Side-chain replacements in a minibinder against the flavin reductase RutF

The target was the NADH-FMN oxidoreductase RutF, a flavin reductase of the DIM6/NTAB family from Bacillota.

Target sequence: MLDITALFKLSYGIYLITAHDGEKHAGCLVNTVFQITAEPVRVAVSVSKQNQTYDFIKAGGTIAVNVVDEQAASPLLGKFGYRTGREIDKFADTKCHQDVHGDMYIDEGVVSQFSCKVVKEVDMDTHVIFICDVVDSNNVCDGKPMTYAYYREVKKLQSSKYAPTYVNPAKH

Starting binder sequence: SNEEIIQNMRDEVTDLRATGDALFAEAQAIEDADGNDPDGQAEIKDLKDQGRPLFIDAALIADLI

Predicted starting complex, target first:
């Protein structure tokens, strides 16, 4: 019988992905970037259809992936965690610049970044897997990339026992 | 059940976002009333510092469900 809590043992990074629709920019935090091949360099990016950034990727056909530094500041991560229109210009007070596709590379709080051209989409009902050619990249600093496990352990943020980030309160 | 676990995760995302929104709305109300006051600015910072981790958690859970 399937026990979905077994999947909570998967390891993830934390990535700040950005896209544009020719006029406006969007960005969000995701766990779900992985490399597929090295020659050519290809990655997969899984994005929820409920995420506003999904609409921008569909419109523009490109993604910038920023690999989050484990030292990234909470104000940076917090603004890209916020989904409503209240922060409609997340980039106005963010140090960033455009990549070769016009998508945002973040200047601080990231260790590396790469520019993706979407070449295939795999529709998985609630999510789409964007299969991308990586066409450009940049190393920003020698810091350590933030993992989801590190975020949970170091930030000590409690969640429900059914969430992927559940921490057993009986431990210590 | 698996369905119950997934629903609890959806509910957690909703609750995290609602709590974060309330904290930021309170911060905005203080900004509107006392935004030039140093005590008001300290309270705004404290409210936002509490809200940001909730939005971060919500985004990371939502990406997986």
């Amino acid at each position: 019988m399937l026990d979905i809590t077994a999947l909570f043992k998967l390891s993830y990074g934390i990535y700040l992905i950005t896209a544009h629709d020719g006029e406006k920019h969007a960005g969000c935090l995701v766990n779900t970037v992985f490399q597929i091949t090295a020659e050519p360099v290809r990655v997969a990016v899984s994005v929820s259809k409920q995420n506003q950034t999904y609409d921008f990727i569909k419109a523009g056909g490109t993604i910038a992936v920023n690999v989050v530094d484990e030292q990234a500041a909470s104000p940076l991560l917090g603004k890209f965690g916020y989904r409503t229109g209240r922060e409609i210009d997340k980039f106005a007070d963010t140090k960033c610049h455009q990549d070769v596709h016009g998508d945002m590379y973040i200047d601080e709080g990231v260790v590396s970044q790469f520019s993706c051209k979407v070449v295939k989409e795999v529709d998985m009902d609630t999510h789409v897997i964007f299969i991308c050619d990586v066409v450009d990249s940049n190393n920003v600093c020698d810091g350590k990339p933030m993992t989801y496990a590190y975020y949970r352990e170091v930030k000590k943020l409690q969640s429900s026992k059914y969430a992927p980030t559940y921490v057993n309160p009986a431990k210590h | 059940s698996n369905e119950e676990i997934i629903q609890n995760m959806r509910d957690e995302v909703t609750d995290l976002r609602a709590t974060g929104d309330a904290l930021f709305a309170e911060a905005q109300a203080i900004e509107d009333a006392d935004g030039n006051d140093p005590d008001g600015q300290a309270e705004i910072k404290d409210l936002k510092d509490q809200g940001r981790p909730l939005f971060i958690d919500a985004a990371l859970i939502a990406d997986l469900i």

All structures and binding outcomes described here were computed, and none was measured in an experiment.

Round 1 made the replacement Asn8Asp in the binder's first helix, and the modelled interface stayed about the same. Neither side chain kept a steady contact with the target, so the added negative charge probably had little to act on. The starting design remained the baseline, the best design so far and the one on which the next replacement was made.

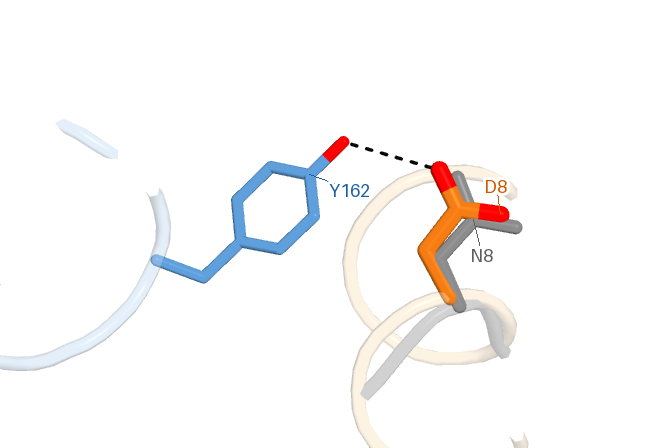
Asn8Asp with target Tyr162, showing the old side chain in gray, the new one in orange and the target in blue. Only one of the repeated predictions is pictured each time, with dashes for its possible hydrogen bonds; some don't hold up in repeat predictions, and the text doesn't count them.

Round 2 tried Phe55Ser in the second helix, and the binder was predicted to bind worse. Phe55 had rested against target Tyr82. Serine instead touched target Gly81 and hydrogen-bonded to the backbone of Gly81 and Tyr82, while the pose shifted and binder Phe24 came against Tyr82. Those polar bonds apparently did not make up for the loss of a broad aromatic surface, and Phe55 was kept.

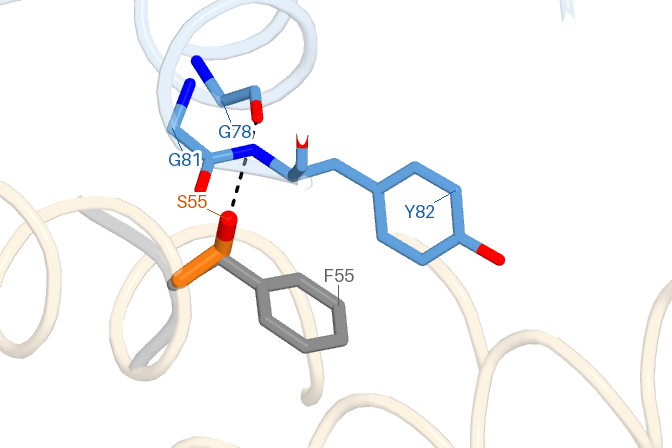
Phe55Ser with target Gly78, Gly81 and Tyr82.

In round 3, Arg52Tyr in the second helix made the modelled interaction stronger. Arginine had lain against target Pro75 and Gly78, and tyrosine extended that footprint along the same helix to Ser74 and Lys79. The pose shifted, bringing binder Ile56 against target Leu29 and giving binder Asp63 a further hydrogen bond to target Asn31. A flat ring plausibly suited the shallow surface left by proline and glycine better than a flexible, charged chain. Tyr52 entered the baseline.

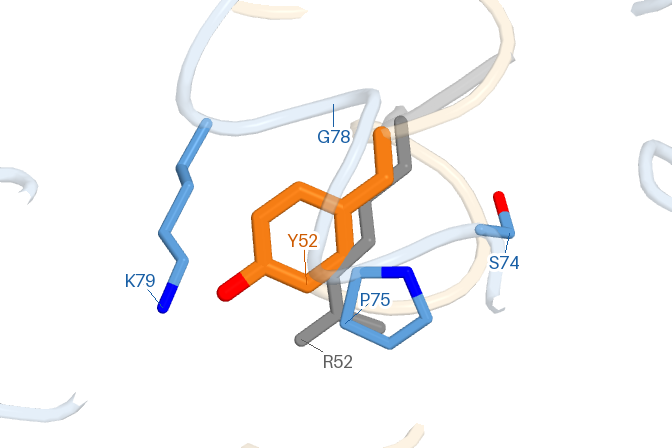
Arg52Tyr with target Ser74, Pro75, Gly78 and Lys79.

Round 4 tested Phe55Leu, and the predicted effect was negative. In the baseline, the phenylalanine touched both Gly81 and Tyr82 of the target. Leucine reached only Tyr82, and binder Tyr52 lost touch with target Lys79. Taken with the serine result, this suggested that the size and flatness of the ring mattered as well as its hydrophobicity. The replacement was dropped.

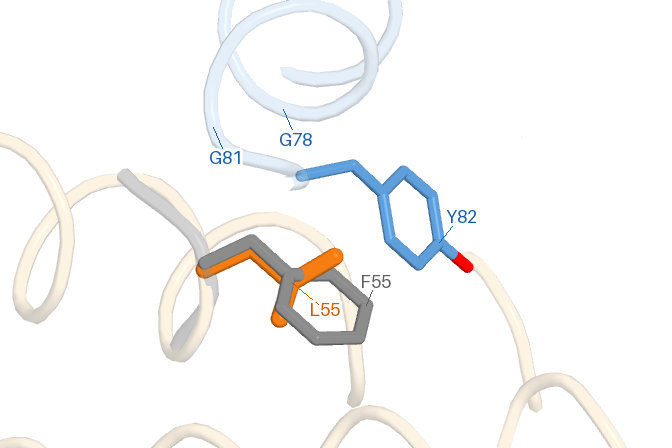
Phe55Leu with target Gly78, Gly81 and Tyr82.

With Leu60Phe in round 5, the modelled interface deteriorated. Leu60, in the second helix, had nestled among target Ile14, Tyr148 and Tyr151, with a backbone hydrogen bond to target Asn31. Phenylalanine kept those neighbours and also pressed against Leu29 and Asn31, but the backbone bond disappeared. Binder Asp63 lost a hydrogen bond to Asn31, Leu64 lost contact with it, and Tyr52 left target Lys79. The ring may have been too bulky to fit without disturbing its surroundings, and Leu60 stayed.

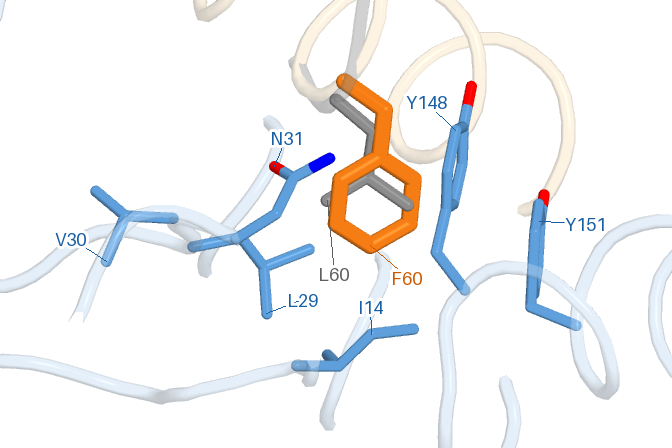
Leu60Phe with target Ile14, Leu29, Val30, Asn31, Tyr148 and Tyr151.

Round 6 introduced Ile56Thr, also in the second helix, and the modelled interface improved. Isoleucine had touched target Leu29, Leu77, Gly78 and Tyr151. Threonine gave up Leu29, stayed against Leu77 and Tyr151, and hydrogen-bonded to the Gly78 backbone, while binder Phe55 gained contact with Gly78. Threonine offers a methyl group and a hydroxyl, which likely matched a spot where hydrophobic side chains bordered exposed backbone. Thr56 was carried forward.

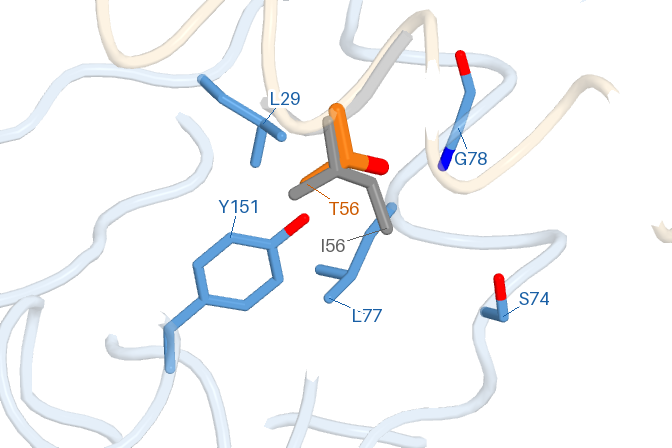
Ile56Thr with target Leu29, Ser74, Leu77, Gly78 and Tyr151.

Round 7 combined Leu23Arg, Phe24Asp and Tyr52Gln, and the design was less likely to bind, by the model. The first two positions, both in the first helix, had held no steady contact. Arg23 now grazed target Tyr162, and Asp24 formed a salt bridge with target Arg86. Gln52 hydrogen-bonded to target Ser74 and still touched Pro75, but lost Gly78 and Lys79, and binder Phe55 also left Gly78. Uncovering that helix could have been the cost, though the replacements were not tested separately. None was kept.

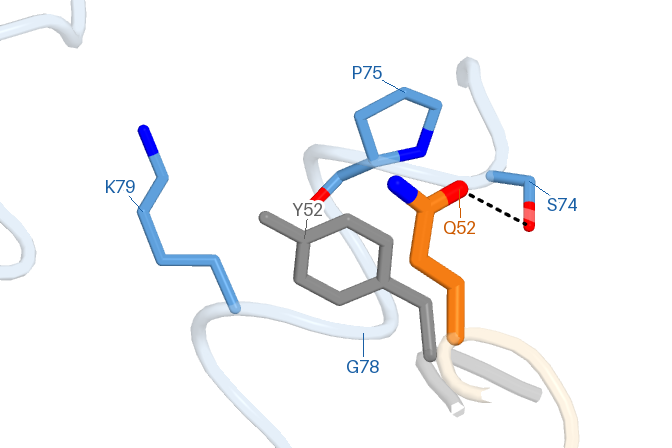
Tyr52Gln with target Ser74, Pro75, Gly78 and Lys79.

Round 8 made Asp57Glu in the second helix, and the predicted effect was neutral. Both acids formed a salt bridge with target Lys156. Aspartate had also touched and hydrogen-bonded to target Tyr151, whereas glutamate held that residue through a backbone hydrogen bond. The position seemed to tolerate the extra length without profiting from it, so the baseline was unchanged.

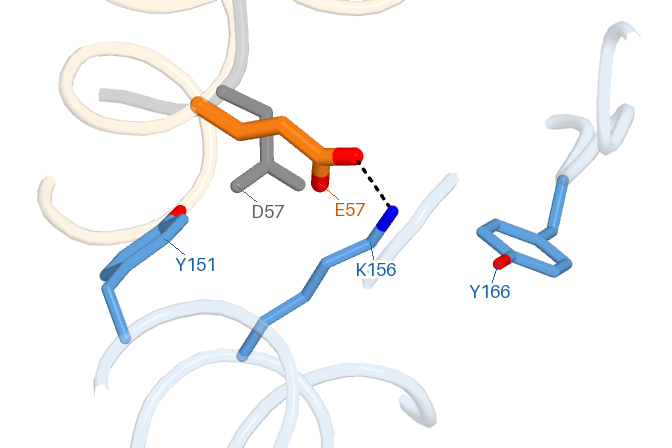
Asp57Glu with target Tyr151, Lys156 and Tyr166.

Glu43Leu, Tyr52Leu and Asp63Tyr came together in round 9, and the modelled interaction became much weaker. Position 43 had no steady contact either way, and Leu52 no longer reached target Ser74. Asp63, near the end of the second helix, had touched target Val30 and hydrogen-bonded to Asn31, Thr32 and His127. Tyrosine lost those bonds, lying against Val30, Thr32, Val47 and His127 and bonding to the Ser48 backbone instead. Binder Phe55 left target Gly78, and Leu64 left Asn31. A large ring in that polar site was a plausible culprit but was not isolated, and the set was discarded.

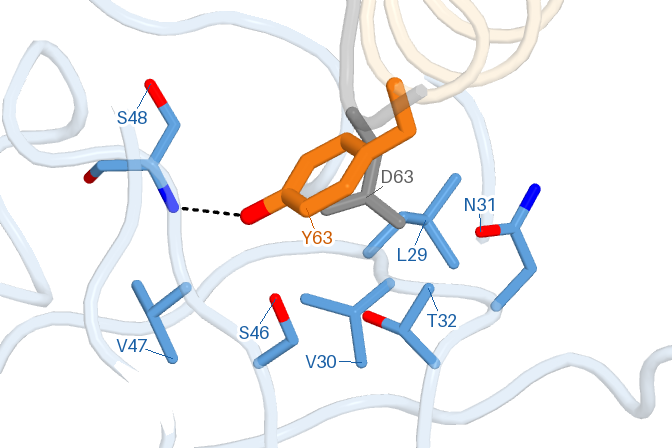
Asp63Tyr with target Leu29, Val30, Asn31, Thr32, Ser46, Val47 and Ser48.

After Thr56Trp in round 10, the binder was predicted to bind far worse. Tryptophan kept target Leu77 and Tyr151 and reached Leu29, Met146 and Lys155, but the hydrogen bond to the Gly78 backbone was gone. Touching more of the target did not help, probably because the bulky indole crowded a site suited to a small polar group. Thr56 remained.

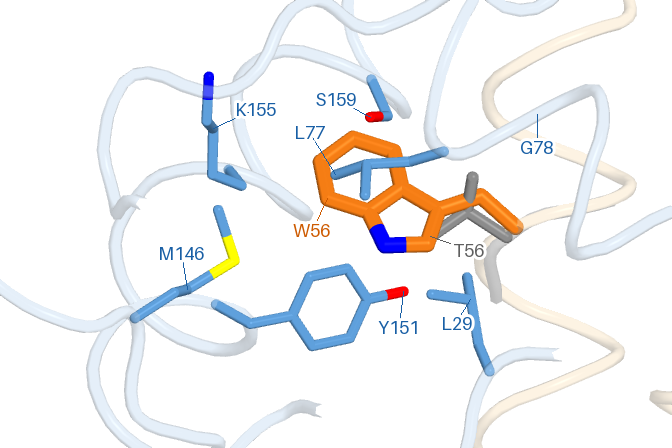
Thr56Trp with target Leu29, Leu77, Gly78, Met146, Tyr151, Lys155 and Ser159.

Round 11 tried Leu60His, and the modelled interaction got weaker. Histidine preserved the contacts with target Ile14, Tyr148 and Tyr151 and the backbone bond to Asn31. It also leaned on Asn31 and made another hydrogen bond to it, while binder Leu64 lost contact with that residue, as it had with Phe60. A rigid ring, this time a polar one, again seemed a poorer match for the largely hydrophobic pocket. Leucine was retained.

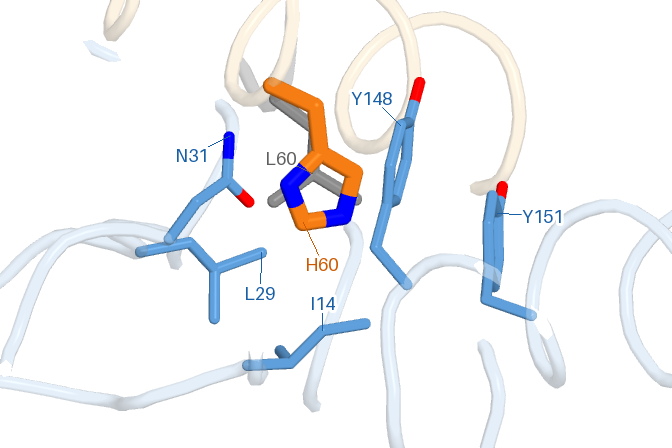
Leu60His with target Ile14, Leu29, Asn31, Tyr148 and Tyr151.

In round 12, Glu26Asp in the first helix left predicted binding essentially unchanged. The replacement shortened the side chain and kept its charge, and neither version held a steady contact with the target. The baseline kept Glu26.

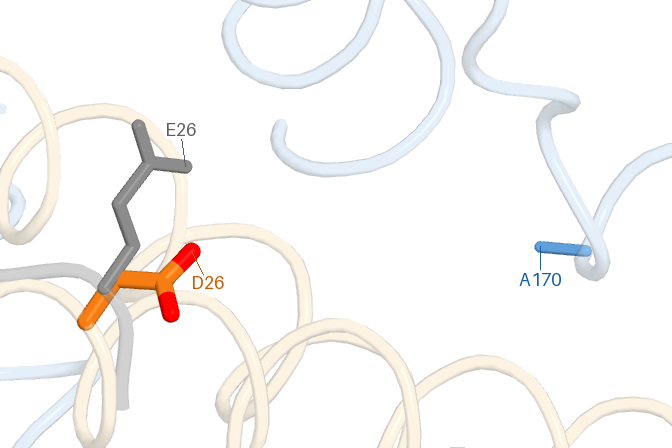
Glu26Asp with target Ala170.

Round 13 combined Arg17Tyr, Thr19Glu and Asp57Ser, and the predicted effect was positive. Arg17, in the first helix, had no steady contact in the baseline, and in the starting design had sat near the like charge of target Arg83. Tyr17 lay against target Tyr82 and Arg83 and hydrogen-bonded to the Gly81 backbone, while binder Asp21 gained a salt bridge with Arg83. Position 19 merely traded a glancing contact with target Val167 for one with Tyr166.

Ser57 gave up the salt bridge to target Lys156 but hydrogen-bonded to Tyr151 through both side chain and backbone, and the backbone of binder Pro53 also bonded to Tyr151. Better charge matching near Arg83 and a closer approach to Tyr151 were both plausible explanations, and their shares could not be separated. All three replacements entered the baseline.

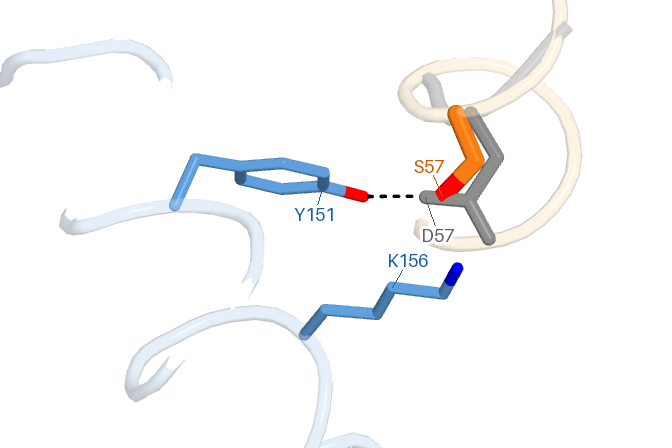
Asp57Ser with target Tyr151 and Lys156.

Round 14 brought Gln50Tyr, Phe55Tyr and Leu64Ile, all in the second helix, and the modelled interface deteriorated. Gln50 had touched target Ser160 and made a backbone hydrogen bond to it, whereas Tyr50 met Ala163 and Pro164. Tyr55 kept the same partners as phenylalanine, target Gly78 and Tyr82. Ile64 held target Tyr12 and Asn31 but lost Tyr148, and binder Asp63 lost a hydrogen bond to Asn31. Losses at either end of this stretch may have contributed, and the set was not adopted.

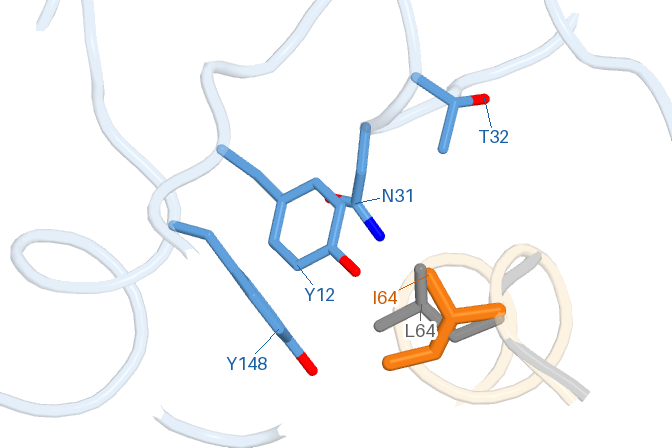
Leu64Ile with target Tyr12, Asn31, Thr32 and Tyr148.

With Tyr52Ile, Leu60Ile and Asp63Asn in round 15, the design was much less likely to bind, by the model. Ile52 touched target Ser74, Pro75 and Gly78, as the baseline tyrosine did, and binder Phe55 gained target Gly81. Ile60 leaned on target Asn31 but lost Ile14 and the backbone bond to Asn31. Asn63 kept target Val30, Thr32 and His127, but exchanged the bonds to Asn31 for bonds to the Ser46 and Ser48 backbone. Isoleucine branches closer to the backbone than leucine and may have filled the pocket at position 60 poorly, though no single cause was established. The baseline stood.

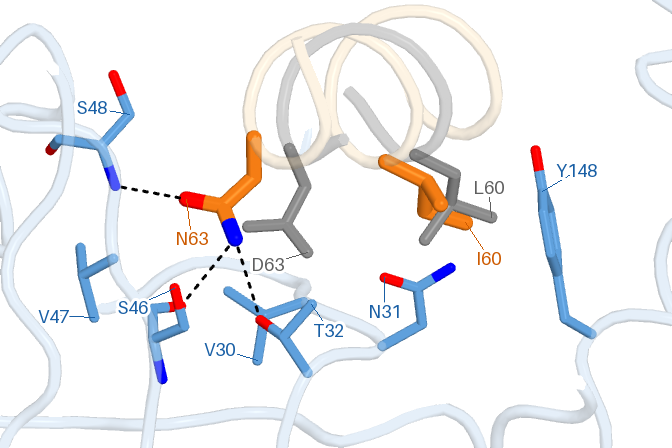
Asp63Asn and Leu60Ile with target Val30, Asn31, Thr32, Ser46, Val47, Ser48 and Tyr148.

Round 16 made Glu19Ser, Gln50Glu and Thr56Val, and the binder was predicted to bind worse. Ser19 lost the faint contact with target Tyr166, and Glu50 left target Ser160 for Tyr162. Valine, nearly threonine's shape but without the hydroxyl, kept target Leu77 and Tyr151, added Leu29 and lost the bond to the Gly78 backbone. That fitted a role for the hydroxyl, although the other replacements could have shared the blame. None was carried forward.

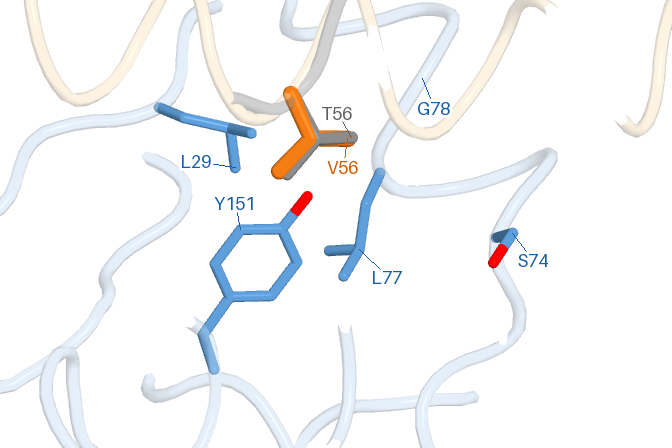
Thr56Val with target Leu29, Ser74, Leu77, Gly78 and Tyr151.

Round 17 tested Thr56Ile alone, restoring the starting residue, and the predicted effect was negative. Isoleucine spread across target Leu29, Ser74, Leu77, Gly78 and Tyr151, and binder Glu19 picked up a salt bridge with target Lys161, yet the hydrogen bond to Gly78 was lost again. Threonine had now beaten isoleucine in two backgrounds, suggesting that this bond was worth more than the extra hydrophobic contact. Thr56 stayed.

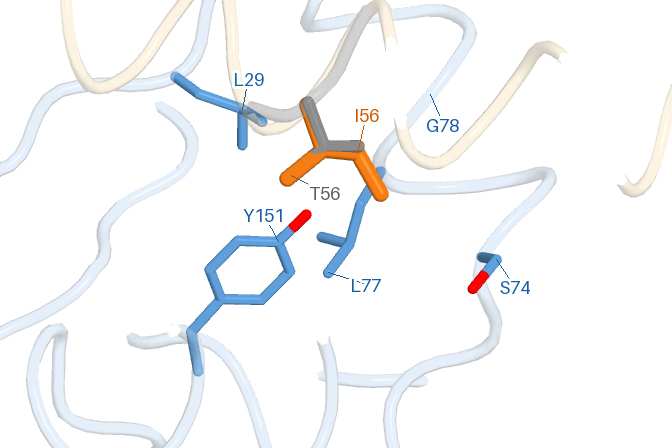
Thr56Ile with target Leu29, Ser74, Leu77, Gly78 and Tyr151.

In round 18, Tyr17Ile, Asp46Gln and Tyr52Glu made the modelled interaction far weaker. Ile17 kept target Tyr82 but lost Arg83 and the bond to the Gly81 backbone. Position 46 had no steady contact before or after. Glu52 left target Gly78 and formed a salt bridge with Arg83, while binder Asp21 lost its own bridge to that arginine. Removing both rings from this part of the interface probably cost more than the relocated ion pair returned, and the set was rejected.

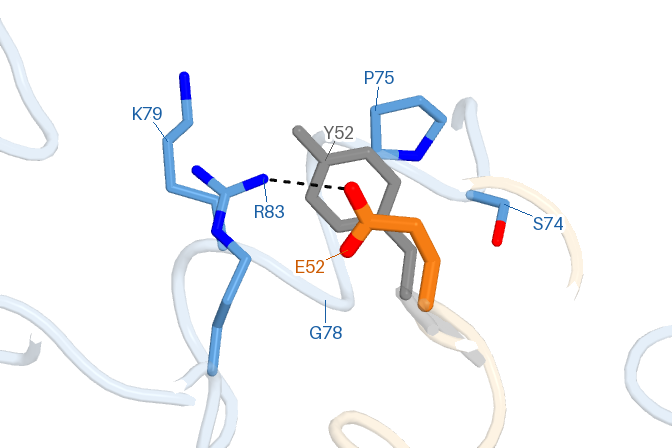
Tyr52Glu with target Ser74, Pro75, Gly78, Lys79 and Arg83.

Round 19 tried Asp63Gln, and the modelled interface held about level. Glutamine kept target Val30, Thr32 and His127 and swapped the bonds to Asn31 for bonds to the Ser46 and Ser48 backbone. Binder Thr56 gained contact with target Leu29, and Leu60 with Asn31. A negative charge therefore seemed dispensable here. Asn63 had made the same contacts as glutamine, hinting that the large drop in round 15 owed more to the isoleucines. The baseline kept Asp63.

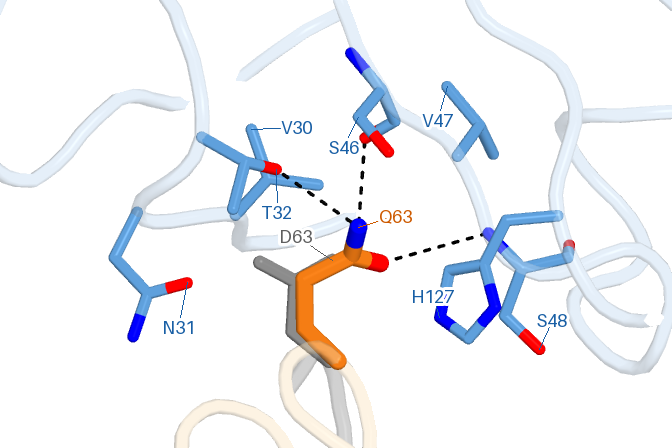
Asp63Gln with target Val30, Asn31, Thr32, Ser46, Val47, Ser48 and His127.

The best design overall was the one from round 13, carrying Arg17Tyr, Thr19Glu, Arg52Tyr, Ile56Thr and Asp57Ser. It was predicted to bind far better than the starting design, and its interface was modelled with confidence.

Final binder sequence: SNEEIIQNMRDEVTDLYAEGDALFAEAQAIEDADGNDPDGQAEIKDLKDQGYPLFTSAALIADLI

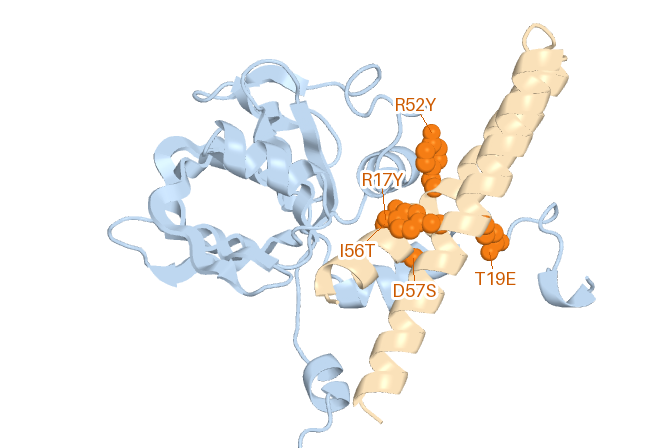
The whole final complex, with the target in pale blue, the binder in pale orange and the side chains that differ from the start as orange spheres.

For this target, the predictions favored a second helix that laid aromatic rings at positions 52 and 55 over the target surface from Ser74 to Tyr82. They favored a small, hydroxyl-bearing threonine at 56 to bond with the target's Gly78 backbone, and leucine at 60 among target Ile14, Tyr148 and Tyr151. Position 63 appeared to need a hydrogen-bonding side chain near target Thr32 and His127, with aspartate and glutamine about equal.

Support was less direct for Tyr17 and Asp21 beside target Arg83, and for Ser57, Gln50 and Leu64, since none was tested in isolation. Binder Asn2, Ile5, Ile6 and Met9 met the target's N-terminal segment but were never varied.

The predictions argued against serine or leucine at 55, rings at 60, and larger hydrophobic residues at 56. Every combination that removed Tyr52 also fared worse, while conservative replacements away from the interface made little difference. Added contacts or salt bridges did not reliably help, and the model tended to prefer side chains that fitted their site and left the neighbouring hydrogen bonds intact.